# Nanobody mutants against an alphaproteobacterial metallothiol transferase

Target, metallothiol transferase from Alphaproteobacteria (possibly one domain of it): MAGMAVELVGIDHVAINVSDLQKSAAFYEHVFGFTILHTWTTTWMVGRGNVKLGLFYRPDAKSPPDLETVFVVKHVAFLVDGDKFAAAQDALRLSGIPFDGPEDTGIAYSVFFRDPDNIQIELTTYHAASAPS

Binder, a nanobody (VHH) of 122 residues, as it starts: QVQLVETGGGLVQAGGSLRLSCAASGNTSGIAVTGWYRQAPGKQRELVAAIFSRGFKHYADSVQGRFTISRDNAKNAVYLQMNSLTPEDTAVYFCNAVTFRSGRGFTIEDYWGQGTQVTVSS

Modelled complex:
């Protein structure tokens, strides 16, 4: 049994705290075309295809003061096809959503923006030579 | 600024029907989603149904198949047709709209109506 590891099929979802479920669901529907997949009392699952976020209602939560000095998830990154990366930037511009980049990170090009609760979102596309398959 | 006014609540016998209306006025451009919520005494407010600007509709499990949300863009109104009502549907029903604004940077605001009482007697 040496070398046995847990076999994964992918990330099912990422969970984030939100101050307002409706605002966040509207934001992710606007940007990514996510829809509400399921609701619990204080948690909504939103997504499109296999890409899902769990929205956890925390109306009293505060943003950390400096993400560089705390142990939290730094950002959520979504993969975008290379031929759609320019259109993704255009969609953010048309929506009036400020973003940083495009930035060459060495293996990929990325843009970064913020959700309604200041959670950092990355859109990433790999250089052709670096793309995982 | 958006103002929301709910109408159509009232008293109805179990098994009956009601149609709620949410009329929006003011600066209604940029409404991304309109939702119906309800709050029964002693319970938290819960999402009942939502309609997104792109036409996607969502229903709570407890109302699926009995309630229908619809939109009339010419009247800036969203409707909730409630059929096969039970006493468990008794609540104050609220309309909520989420708007996107881009005039002074990107902002997201939501607006609530005052609510309309629905009472289902057994």
């Amino acid at each position: 049994m040496a070398g046995m590891a847990v076999e994964l099929v992918g990330i099912d979802h990422v969970a984030i705290n939100v101050s307002d479920l409706q605002k966040s669901a509207a934001f992710y529907e606007h940007v990514f075309g996510f829809t509400i997949l399921h609701t619990w009392t204080t948690t909504w699952m939103v997504g499109r295809g296999n890409v899902k976020l769990g929205l956890f209602y925390r109306p009293d939560a505060k943003s950390p003061p400096d993400l560089e000095t705390v142990f939290v998830v730094k950002h959520v990154a979504f993969l975008v096809d290379g031929d759609k990366f320019a259109a993704a930037q255009d969609a953010l511009r048309l929506s009036g959503i400020p973003f940083d980049g495009p930035e060459d990170t060495g293996i990929a090009y990325s843009v970064f923006f913020r959700d309604p609760d200041n959670i950092q979102i990355e859109l990433t596309t790999y250089h052709a030579a670096s793309a995982p398959s | 600024q958006v103002q929301l006014v709910e109408t159509g609540g009232g008293l109805v016998q179990a098994g009956g029907s009601l149609r709620l209306s949410c009329a929006a006025s003011g600066n209604t451009s940029g409404i991304a989603v309109t939702g119906w919520y309800r709050q029964a005494p002693g319970k938290q407010r819960e999402l009942v149904a939502a309609i997104f600007s792109r036409g996607f509709k969502h229903y709570a499990d407890s109302v699926q198949g009995r309630f229908t949300i619809s939109r009339d863009n010419a009247k800036n109104a969203v409707y909730l047709q409630m059929n096969s009502l039970t006493p468990e549907d008794t609540a104050v029903y609220f309309c909520n709209a989420v708007t996107f604004r881009s005039g002074r940077g990107f902002t997201i605001e939501d607006y609530w109506g005052q609510g309309t009482q629905v009472t289902v007697s057994s």

Both chains are numbered sequentially as shown. All structures and binding effects here are computed by a model that judges the interface; none is measured.

The nanobody sits on a patch of the target built from several elements. One helix supplies Gln22, Lys23, Ala26, Phe27, Glu29 and His30. Neighboring strands add Thr35, Ile36, Thr39 and Trp44, and Ser95, Gly96, Ile97 and Pro116 lie at the edge near the binder's third loop. The patch is mostly greasy, with a few charges around it.

In the starting model, CDR1 and the framework cover one end: Val33 and Tyr37 pack against Gln22, Tyr37 also hydrogen-bonds to it, and Leu47 rests on Trp44. CDR2 lies over the helix end and the strands. Its Phe52 touches Glu29 and Ile36, Arg54 forms a salt bridge with Glu29, Phe56 meets Thr35, and His58 meets Ile36 and Thr39. CDR3 covers the rest through Val98, Phe100, Phe106 and Ile108, while Asp110 pairs with Lys23 but also lies close to the like-charged Asp20.

Each mutant below is built on the incumbent, the best design so far, and compared with it. The starting nanobody is the first incumbent.

## 1. Ile108 to Pro

Ile108 lies late in CDR3, where its branched, greasy side chain packs against the target's Lys23, Phe27 and Pro116. The substitution puts a compact, rigid proline there.

The change is computed to be unfavorable, and the incumbent stays. Pro108 still touches Lys23 and Pro116 but no longer reaches Phe27. The likely reason is that proline offers less greasy surface than isoleucine to the target's aromatic ring.

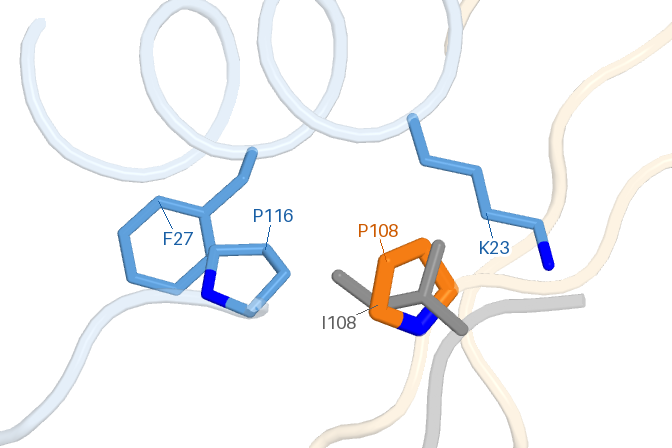
Ile108 to Pro, with the old side chain in gray, the new one in orange and the target's Lys23, Phe27 and Pro116 in blue. Here and below, any dashes link polar atoms that lie close in one sampled model; the discussion ignores those that don't recur across predictions.

## 2. Phe52 to Leu

Phe52 is in CDR2, and its ring packs against Glu29 and Ile36 of the target. Leucine keeps the greasy character but replaces the flat ring with a smaller, branched chain.

This substitution is predicted to be severely damaging, so it is not carried forward. The model no longer places residue 52 with confidence, which leaves no new contacts to read. A plausible inference is that leucine cannot replace the broad face of the aromatic ring.

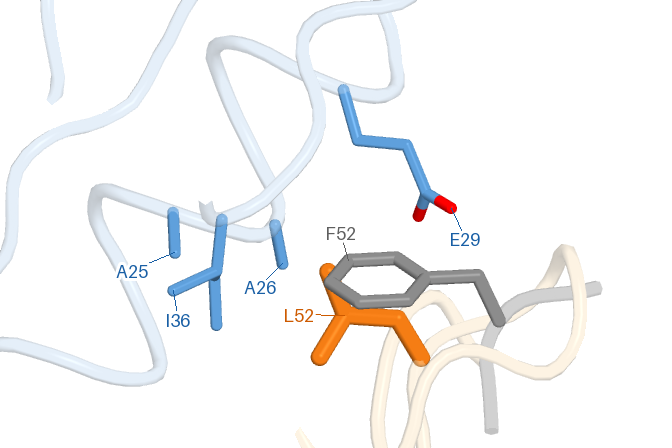
Phe52 to Leu, shown with the target's Ala25, Ala26, Glu29 and Ile36.

## 3. Asn96 to Val

Asn96, at the start of CDR3, only grazes the target's Gln22. Valine swaps its polar amide for a small greasy group.

Predicted affinity decreases, and the incumbent keeps its place. Val96 makes the same glancing contact with Gln22, so the contacts do not explain the loss.

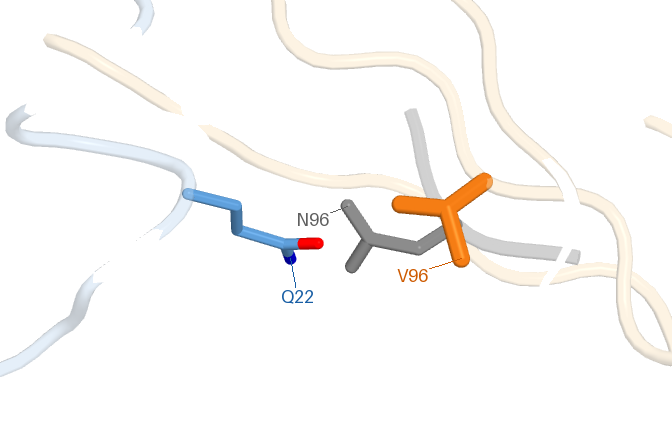
Asn96 to Val, shown with the target's Gln22.

## 4. Phe100 to Tyr

Phe100 sits in the middle of CDR3 and packs against the target's Ala26, Phe27 and His30. Tyrosine has nearly the same shape, with one added hydroxyl.

The mutant is expected to reduce affinity by a large margin, and the incumbent is retained. Residue 100 loses its confident placement in the model. The added hydroxyl may be poorly suited to a spot lined largely by greasy side chains.

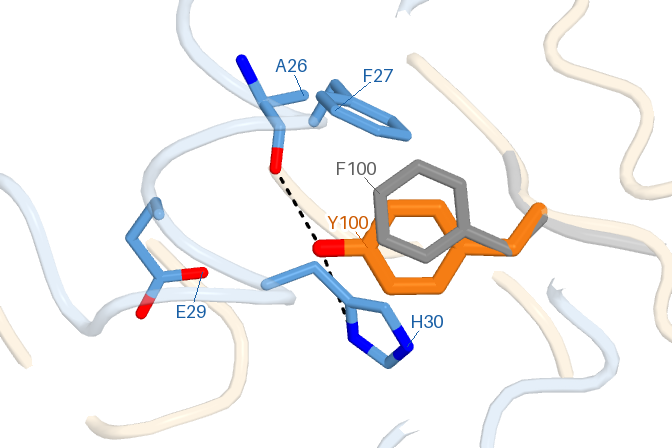
Phe100 to Tyr, shown with the target's Ala26, Phe27, Glu29 and His30.

## 5. Phe106 to Tyr

Phe106, further along CDR3, packs against the target's Phe27, Ser95, Gly96 and Ile97. Here too the substitution adds a hydroxyl to a phenylalanine ring.

This time the change is predicted to be advantageous, and the mutant becomes the incumbent. Tyr106 keeps Phe27 and Ile97 but gives up its packing on Ser95 and Gly96. Elsewhere, Phe100 gains Ser95 and Ile97 while losing Ala26, and His58 gains a hydrogen bond to the backbone of Ile36. Ile108 loses Pro116, and Asp110 no longer packs against Lys23. With contacts both won and lost, the cause of the gain stays unclear.

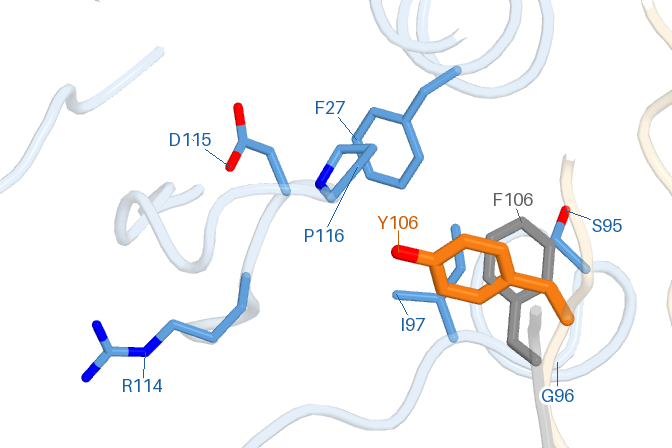
Phe106 to Tyr, shown with the target's Phe27, Ser95, Gly96, Ile97, Arg114, Asp115 and Pro116.

## 6. Phe100 to Thr

In the new incumbent, Phe100 packs against the target's Phe27, His30, Ser95 and Ile97. Threonine is much smaller, has no ring and carries a hydroxyl.

Predicted affinity decreases sharply, so Phe100 stays. The model again finds no reliable position for the new side chain. Threonine is probably too small and too polar to fill the space that the phenylalanine ring occupies.

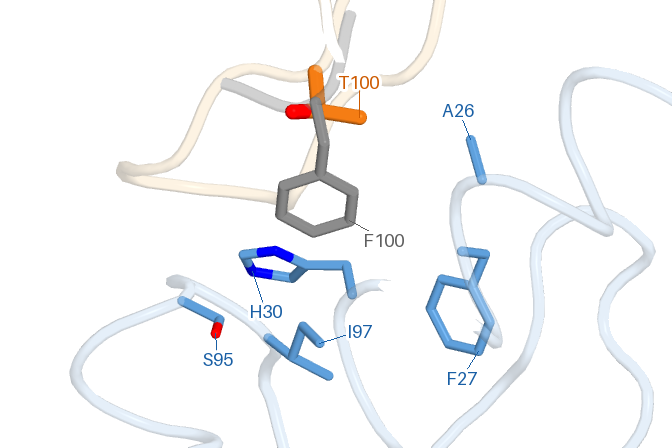
Phe100 to Thr, shown with the target's Ala26, Phe27, His30, Ser95 and Ile97.

## 7. Gly35 to Tyr

Gly35 is at the end of CDR1. Having no side chain, it makes no steady contact with the target. The substitution introduces a large aromatic residue with a hydroxyl.

The mutant is expected to enhance affinity and replaces the incumbent. Tyr35 packs against Gln22 and Trp44 of the target, and its side chain hydrogen-bonds to the backbone of Gln22. Tyr37 gives up its own packing on Trp44, so part of the contact is handed over rather than added. The likely benefit is a broad aromatic surface, with one polar group, where glycine offered nothing.

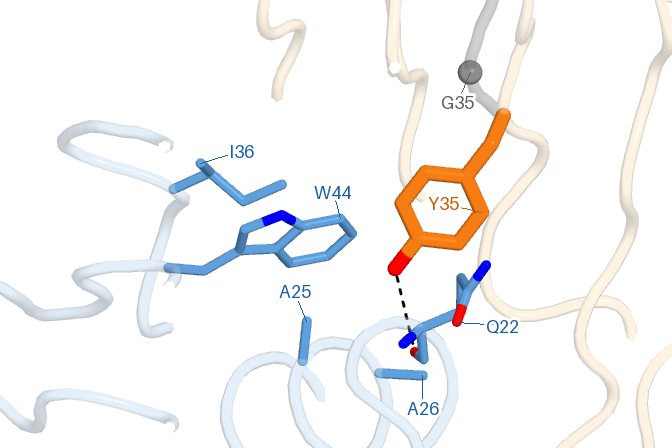
Gly35 to Tyr, shown with the target's Gln22, Ala25, Ala26, Ile36 and Trp44.

## 8. Tyr106 to Leu

Tyr106 now packs against the target's Phe27 and Ile97, and its side chain hydrogen-bonds to the backbone of Arg114 and Asp115. Its own backbone also bonds to that of Gly96. Leucine is greasy and has no hydroxyl.

The substitution is predicted to be tolerated, with affinity about level, so the incumbent stays. Leu106 keeps the packing on Phe27 and Ile97 and the backbone bond to Gly96, but loses the side-chain hydrogen bonds. The retained greasy contact may be enough to offset that loss.

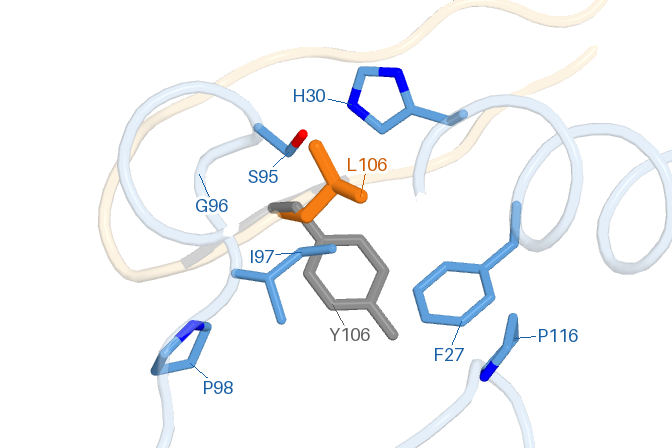
Tyr106 to Leu, shown with the target's Phe27, His30, Ser95, Gly96, Ile97, Pro98 and Pro116.

## 9. Ser102 to Arg

Ser102, in CDR3, is a small polar residue packing against the target's Ser95. Arginine is long and positively charged.

Predicted affinity hardly moves, and the incumbent is kept. Arg102 packs against Ser95 and Gly96, and its side chain hydrogen-bonds to the backbone of Arg93. These extra contacts bring no computed gain, perhaps because a long, flexible side chain pays a cost for being held in place.

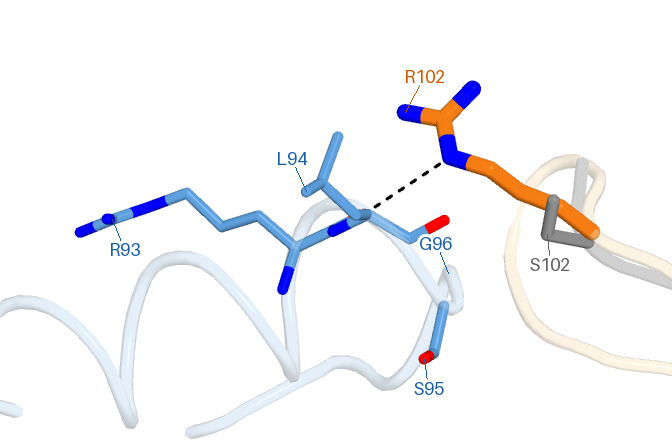
Ser102 to Arg, shown with the target's Arg93, Leu94, Ser95 and Gly96.

## 10. Ser53 to Arg, Ser102 to Arg and Tyr106 to Leu

This mutant makes three substitutions in the same incumbent. Ser53, in CDR2, has no steady contact with the target. Ser102 packs against Ser95. Tyr106 holds Phe27 and Ile97, along with its hydrogen bonds to the backbone of Gly96, Arg114 and Asp115.

Together the changes are computed to be favorable, and the triple mutant becomes the incumbent. Arg53 still makes no steady contact. Arg102 hydrogen-bonds to the backbone of Leu94 and packs against Gly96, while Leu106 keeps Ile97 and the backbone bond to Gly96 but not Phe27. The substitutions at 102 and 106 are each about neutral alone, so the gain may come from Arg53 or from the combination. Arg53 has not been tried alone, and the contacts do not settle the question.

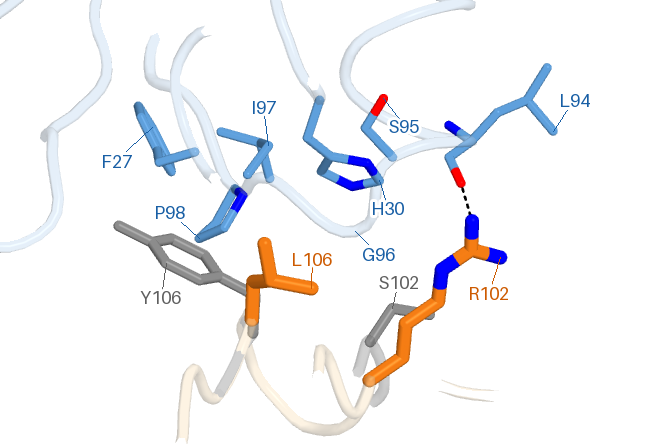
Ser102 to Arg and Tyr106 to Leu, shown with the target's Phe27, His30, Leu94, Ser95, Gly96, Ile97 and Pro98.

## 11. Ile108 to Glu

Ile108 again packs against the target's Lys23, Phe27 and Pro116. Glutamate brings a negative charge close to the positively charged Lys23.

The substitution is computed to be unfavorable, and isoleucine remains. Glu108 touches Lys23 and Pro116 but loses Phe27, and no salt bridge to Lys23 appears. A charged group is likely a poor exchange for greasy contact with Phe27.

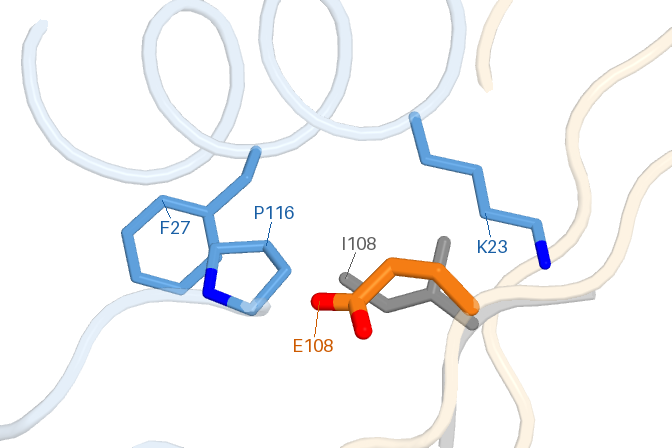
Ile108 to Glu, shown with the target's Lys23, Phe27 and Pro116.

## 12. Tyr35 to Ser, Phe56 to Trp and Ile108 to Leu

Three positions change here. Tyr35 packs against the target's Gln22 and Trp44 and hydrogen-bonds to the backbone of Gln22. Phe56, in CDR2, packs against Thr35 and Ile36. Ile108 holds Lys23, Phe27 and Pro116.

The combination is predicted to be highly damaging, and none of it is carried forward. Ser35 keeps only a hydrogen bond to Gln22 and loses Trp44, whereas Trp56 and Leu108 touch the same target residues as their predecessors. Loss of the large ring at 35 is therefore a reasonable suspect, but no single substitution can be blamed from this mutant.

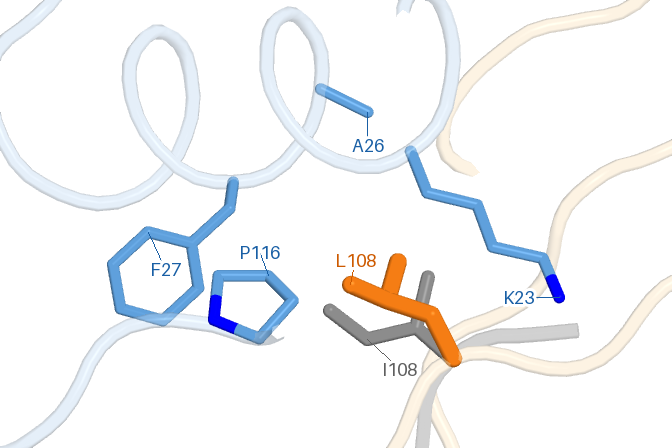
Ile108 to Leu, shown with the target's Lys23, Ala26, Phe27 and Pro116.

## 13. Arg104 to Glu

Arg104, near the tip of CDR3, just brushes the target's Pro98. The substitution reverses its charge.

The mutant is predicted to be tolerated, with no real change in affinity, and the incumbent stands. Glu104 makes the same faint contact with Pro98. A side chain so lightly engaged probably has little influence, whatever its charge.

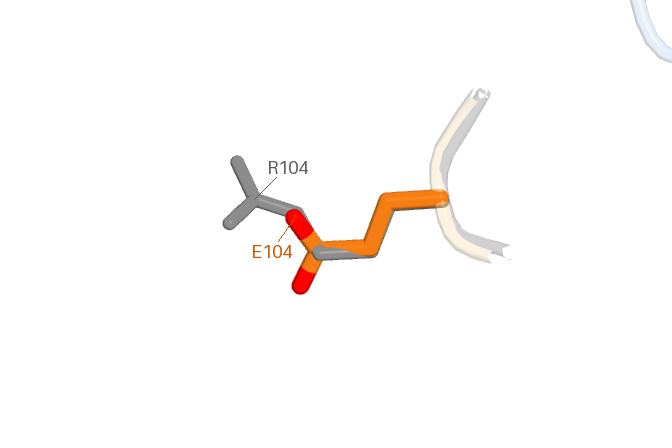
Arg104 to Glu, with no target residue close enough to be drawn.

## 14. Tyr35 to Leu, Phe100 to Tyr and Gly105 to Asp

Tyr35 holds the target's Gln22 and Trp44, as before. Phe100 packs against Ala26 and His30 in this incumbent. Gly105, in CDR3, lies at the margin of contact with Gly96 and Pro98. The mutant changes all three.

Predicted affinity falls steeply, and the incumbent stays. Leu35 retains Gln22 but loses Trp44 and the hydrogen bond, Tyr100 keeps only His30, and Asp105 remains at the margin. The result fits the earlier loss with tyrosine at 100, but the three effects cannot be separated here.

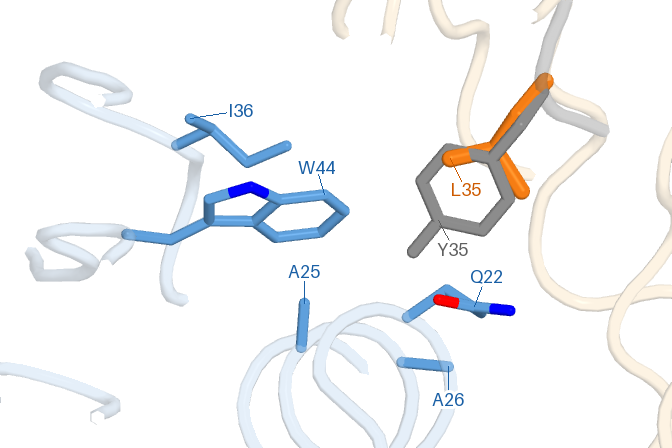
Tyr35 to Leu, shown with the target's Gln22, Ala25, Ala26, Ile36 and Trp44.

## 15. Tyr35 to His

This mutant changes position 35 alone, where Tyr35 packs against Gln22 and Trp44 and hydrogen-bonds to the backbone of Gln22. Histidine is also aromatic and polar, but smaller.

The change is expected to reduce affinity, so tyrosine is retained. His35 packs against Gln22 only, without Trp44 or the hydrogen bond. Its smaller ring probably covers too little of this end of the site.

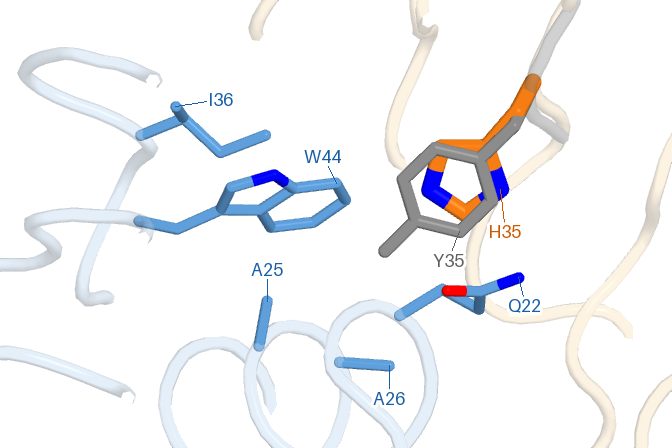
Tyr35 to His, shown with the target's Gln22, Ala25, Ala26, Ile36 and Trp44.

## 16. Leu106 to Gly

Leu106 packs against the target's Ile97, and its backbone hydrogen-bonds to that of Gly96. Glycine removes the side chain altogether.

The substitution is predicted to be very damaging, and the incumbent holds. Gly106 only skims Gly96, and both the packing on Ile97 and the backbone bond are gone. The simplest inference is that this spot needs a side chain to fill it.

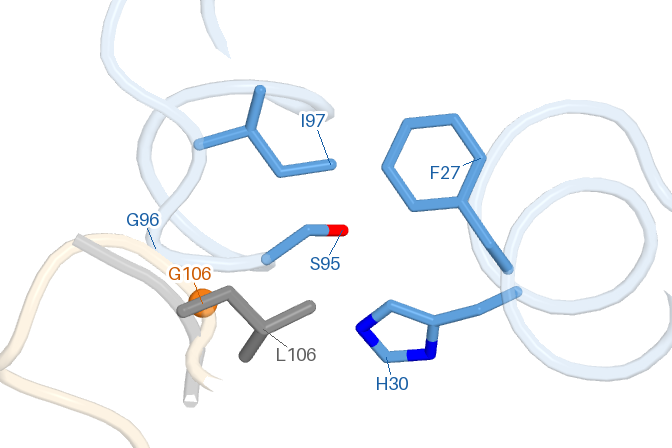
Leu106 to Gly, shown with the target's Phe27, His30, Ser95, Gly96 and Ile97.

## 17. Arg102 to Val

Arg102 hydrogen-bonds through its side chain to the backbone of Leu94 and packs against Gly96. Valine is short, greasy and uncharged.

Predicted affinity stays about where it was, and the incumbent is not replaced. Val102 keeps Gly96 but loses the hydrogen bond, while Leu106 regains Phe27. That bond therefore seems to contribute little overall.

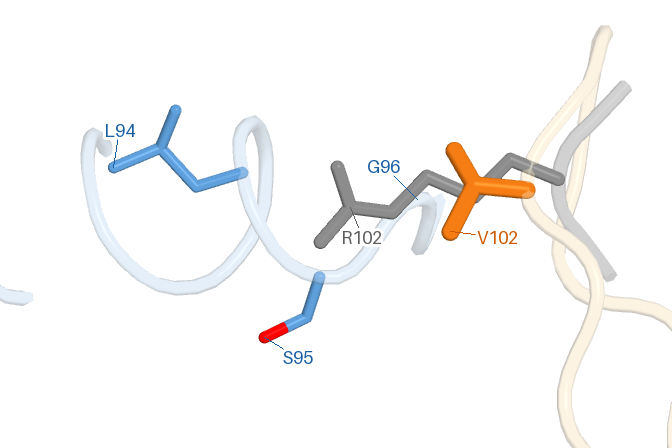
Arg102 to Val, shown with the target's Leu94, Ser95 and Gly96.

## The final design

The overall best is the triple mutant from section 10. It differs from the starting nanobody by Gly35 to Tyr, Ser53 to Arg, Ser102 to Arg and Phe106 to Leu, and is predicted to bind far better than the start.

Final nanobody: QVQLVETGGGLVQAGGSLRLSCAASGNTSGIAVTYWYRQAPGKQRELVAAIFRRGFKHYADSVQGRFTISRDNAKNAVYLQMNSLTPEDTAVYFCNAVTFRRGRGLTIEDYWGQGTQVTVSS

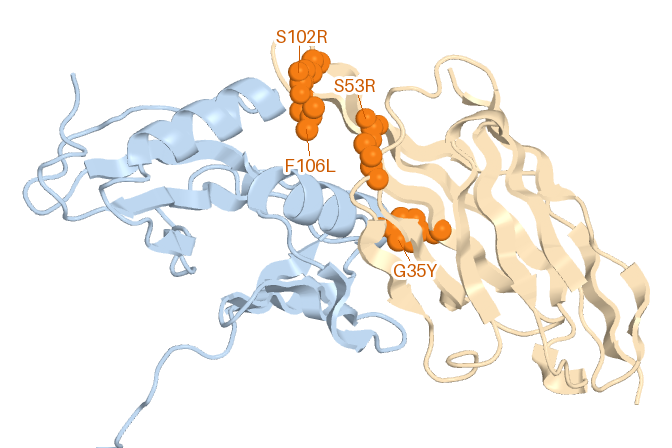
The whole final complex, with the target in pale blue, the binder in pale orange and the side chains that differ from the start as orange spheres.

## What this target wants from a binder

The predictions favor a binder that covers the helix around Gln22 to His30 with greasy and aromatic side chains and fits CDR3 against Ser95 to Ile97.

Position 100 appears the strictest. Phenylalanine is favored, and both tyrosine and threonine are heavily penalized, so polar or smaller replacements are best avoided. Position 52 also favors phenylalanine over leucine. At 35, tyrosine is favored over glycine and histidine, as a large aromatic can reach both Gln22 and Trp44. Serine and leucine appear there only in poor combinations, so their own effects are uncertain.

Position 106 needs a side chain with bulk. Tyrosine and leucine are about equal, tyrosine improves on phenylalanine, and glycine is to be avoided. At 108, isoleucine is favored over proline and glutamate, both of which lose Phe27; leucine is untested on its own.

Positions 102 and 104 are permissive in the substitutions tried, so contacts there promise little by themselves. Asn96 is worth keeping although its role is unexplained, and the value of Arg53 remains unproven. Arg54 and Asp110 form modelled salt bridges with the target's Glu29 and Lys23, but neither residue has been varied, so their importance is an expectation from charge alone.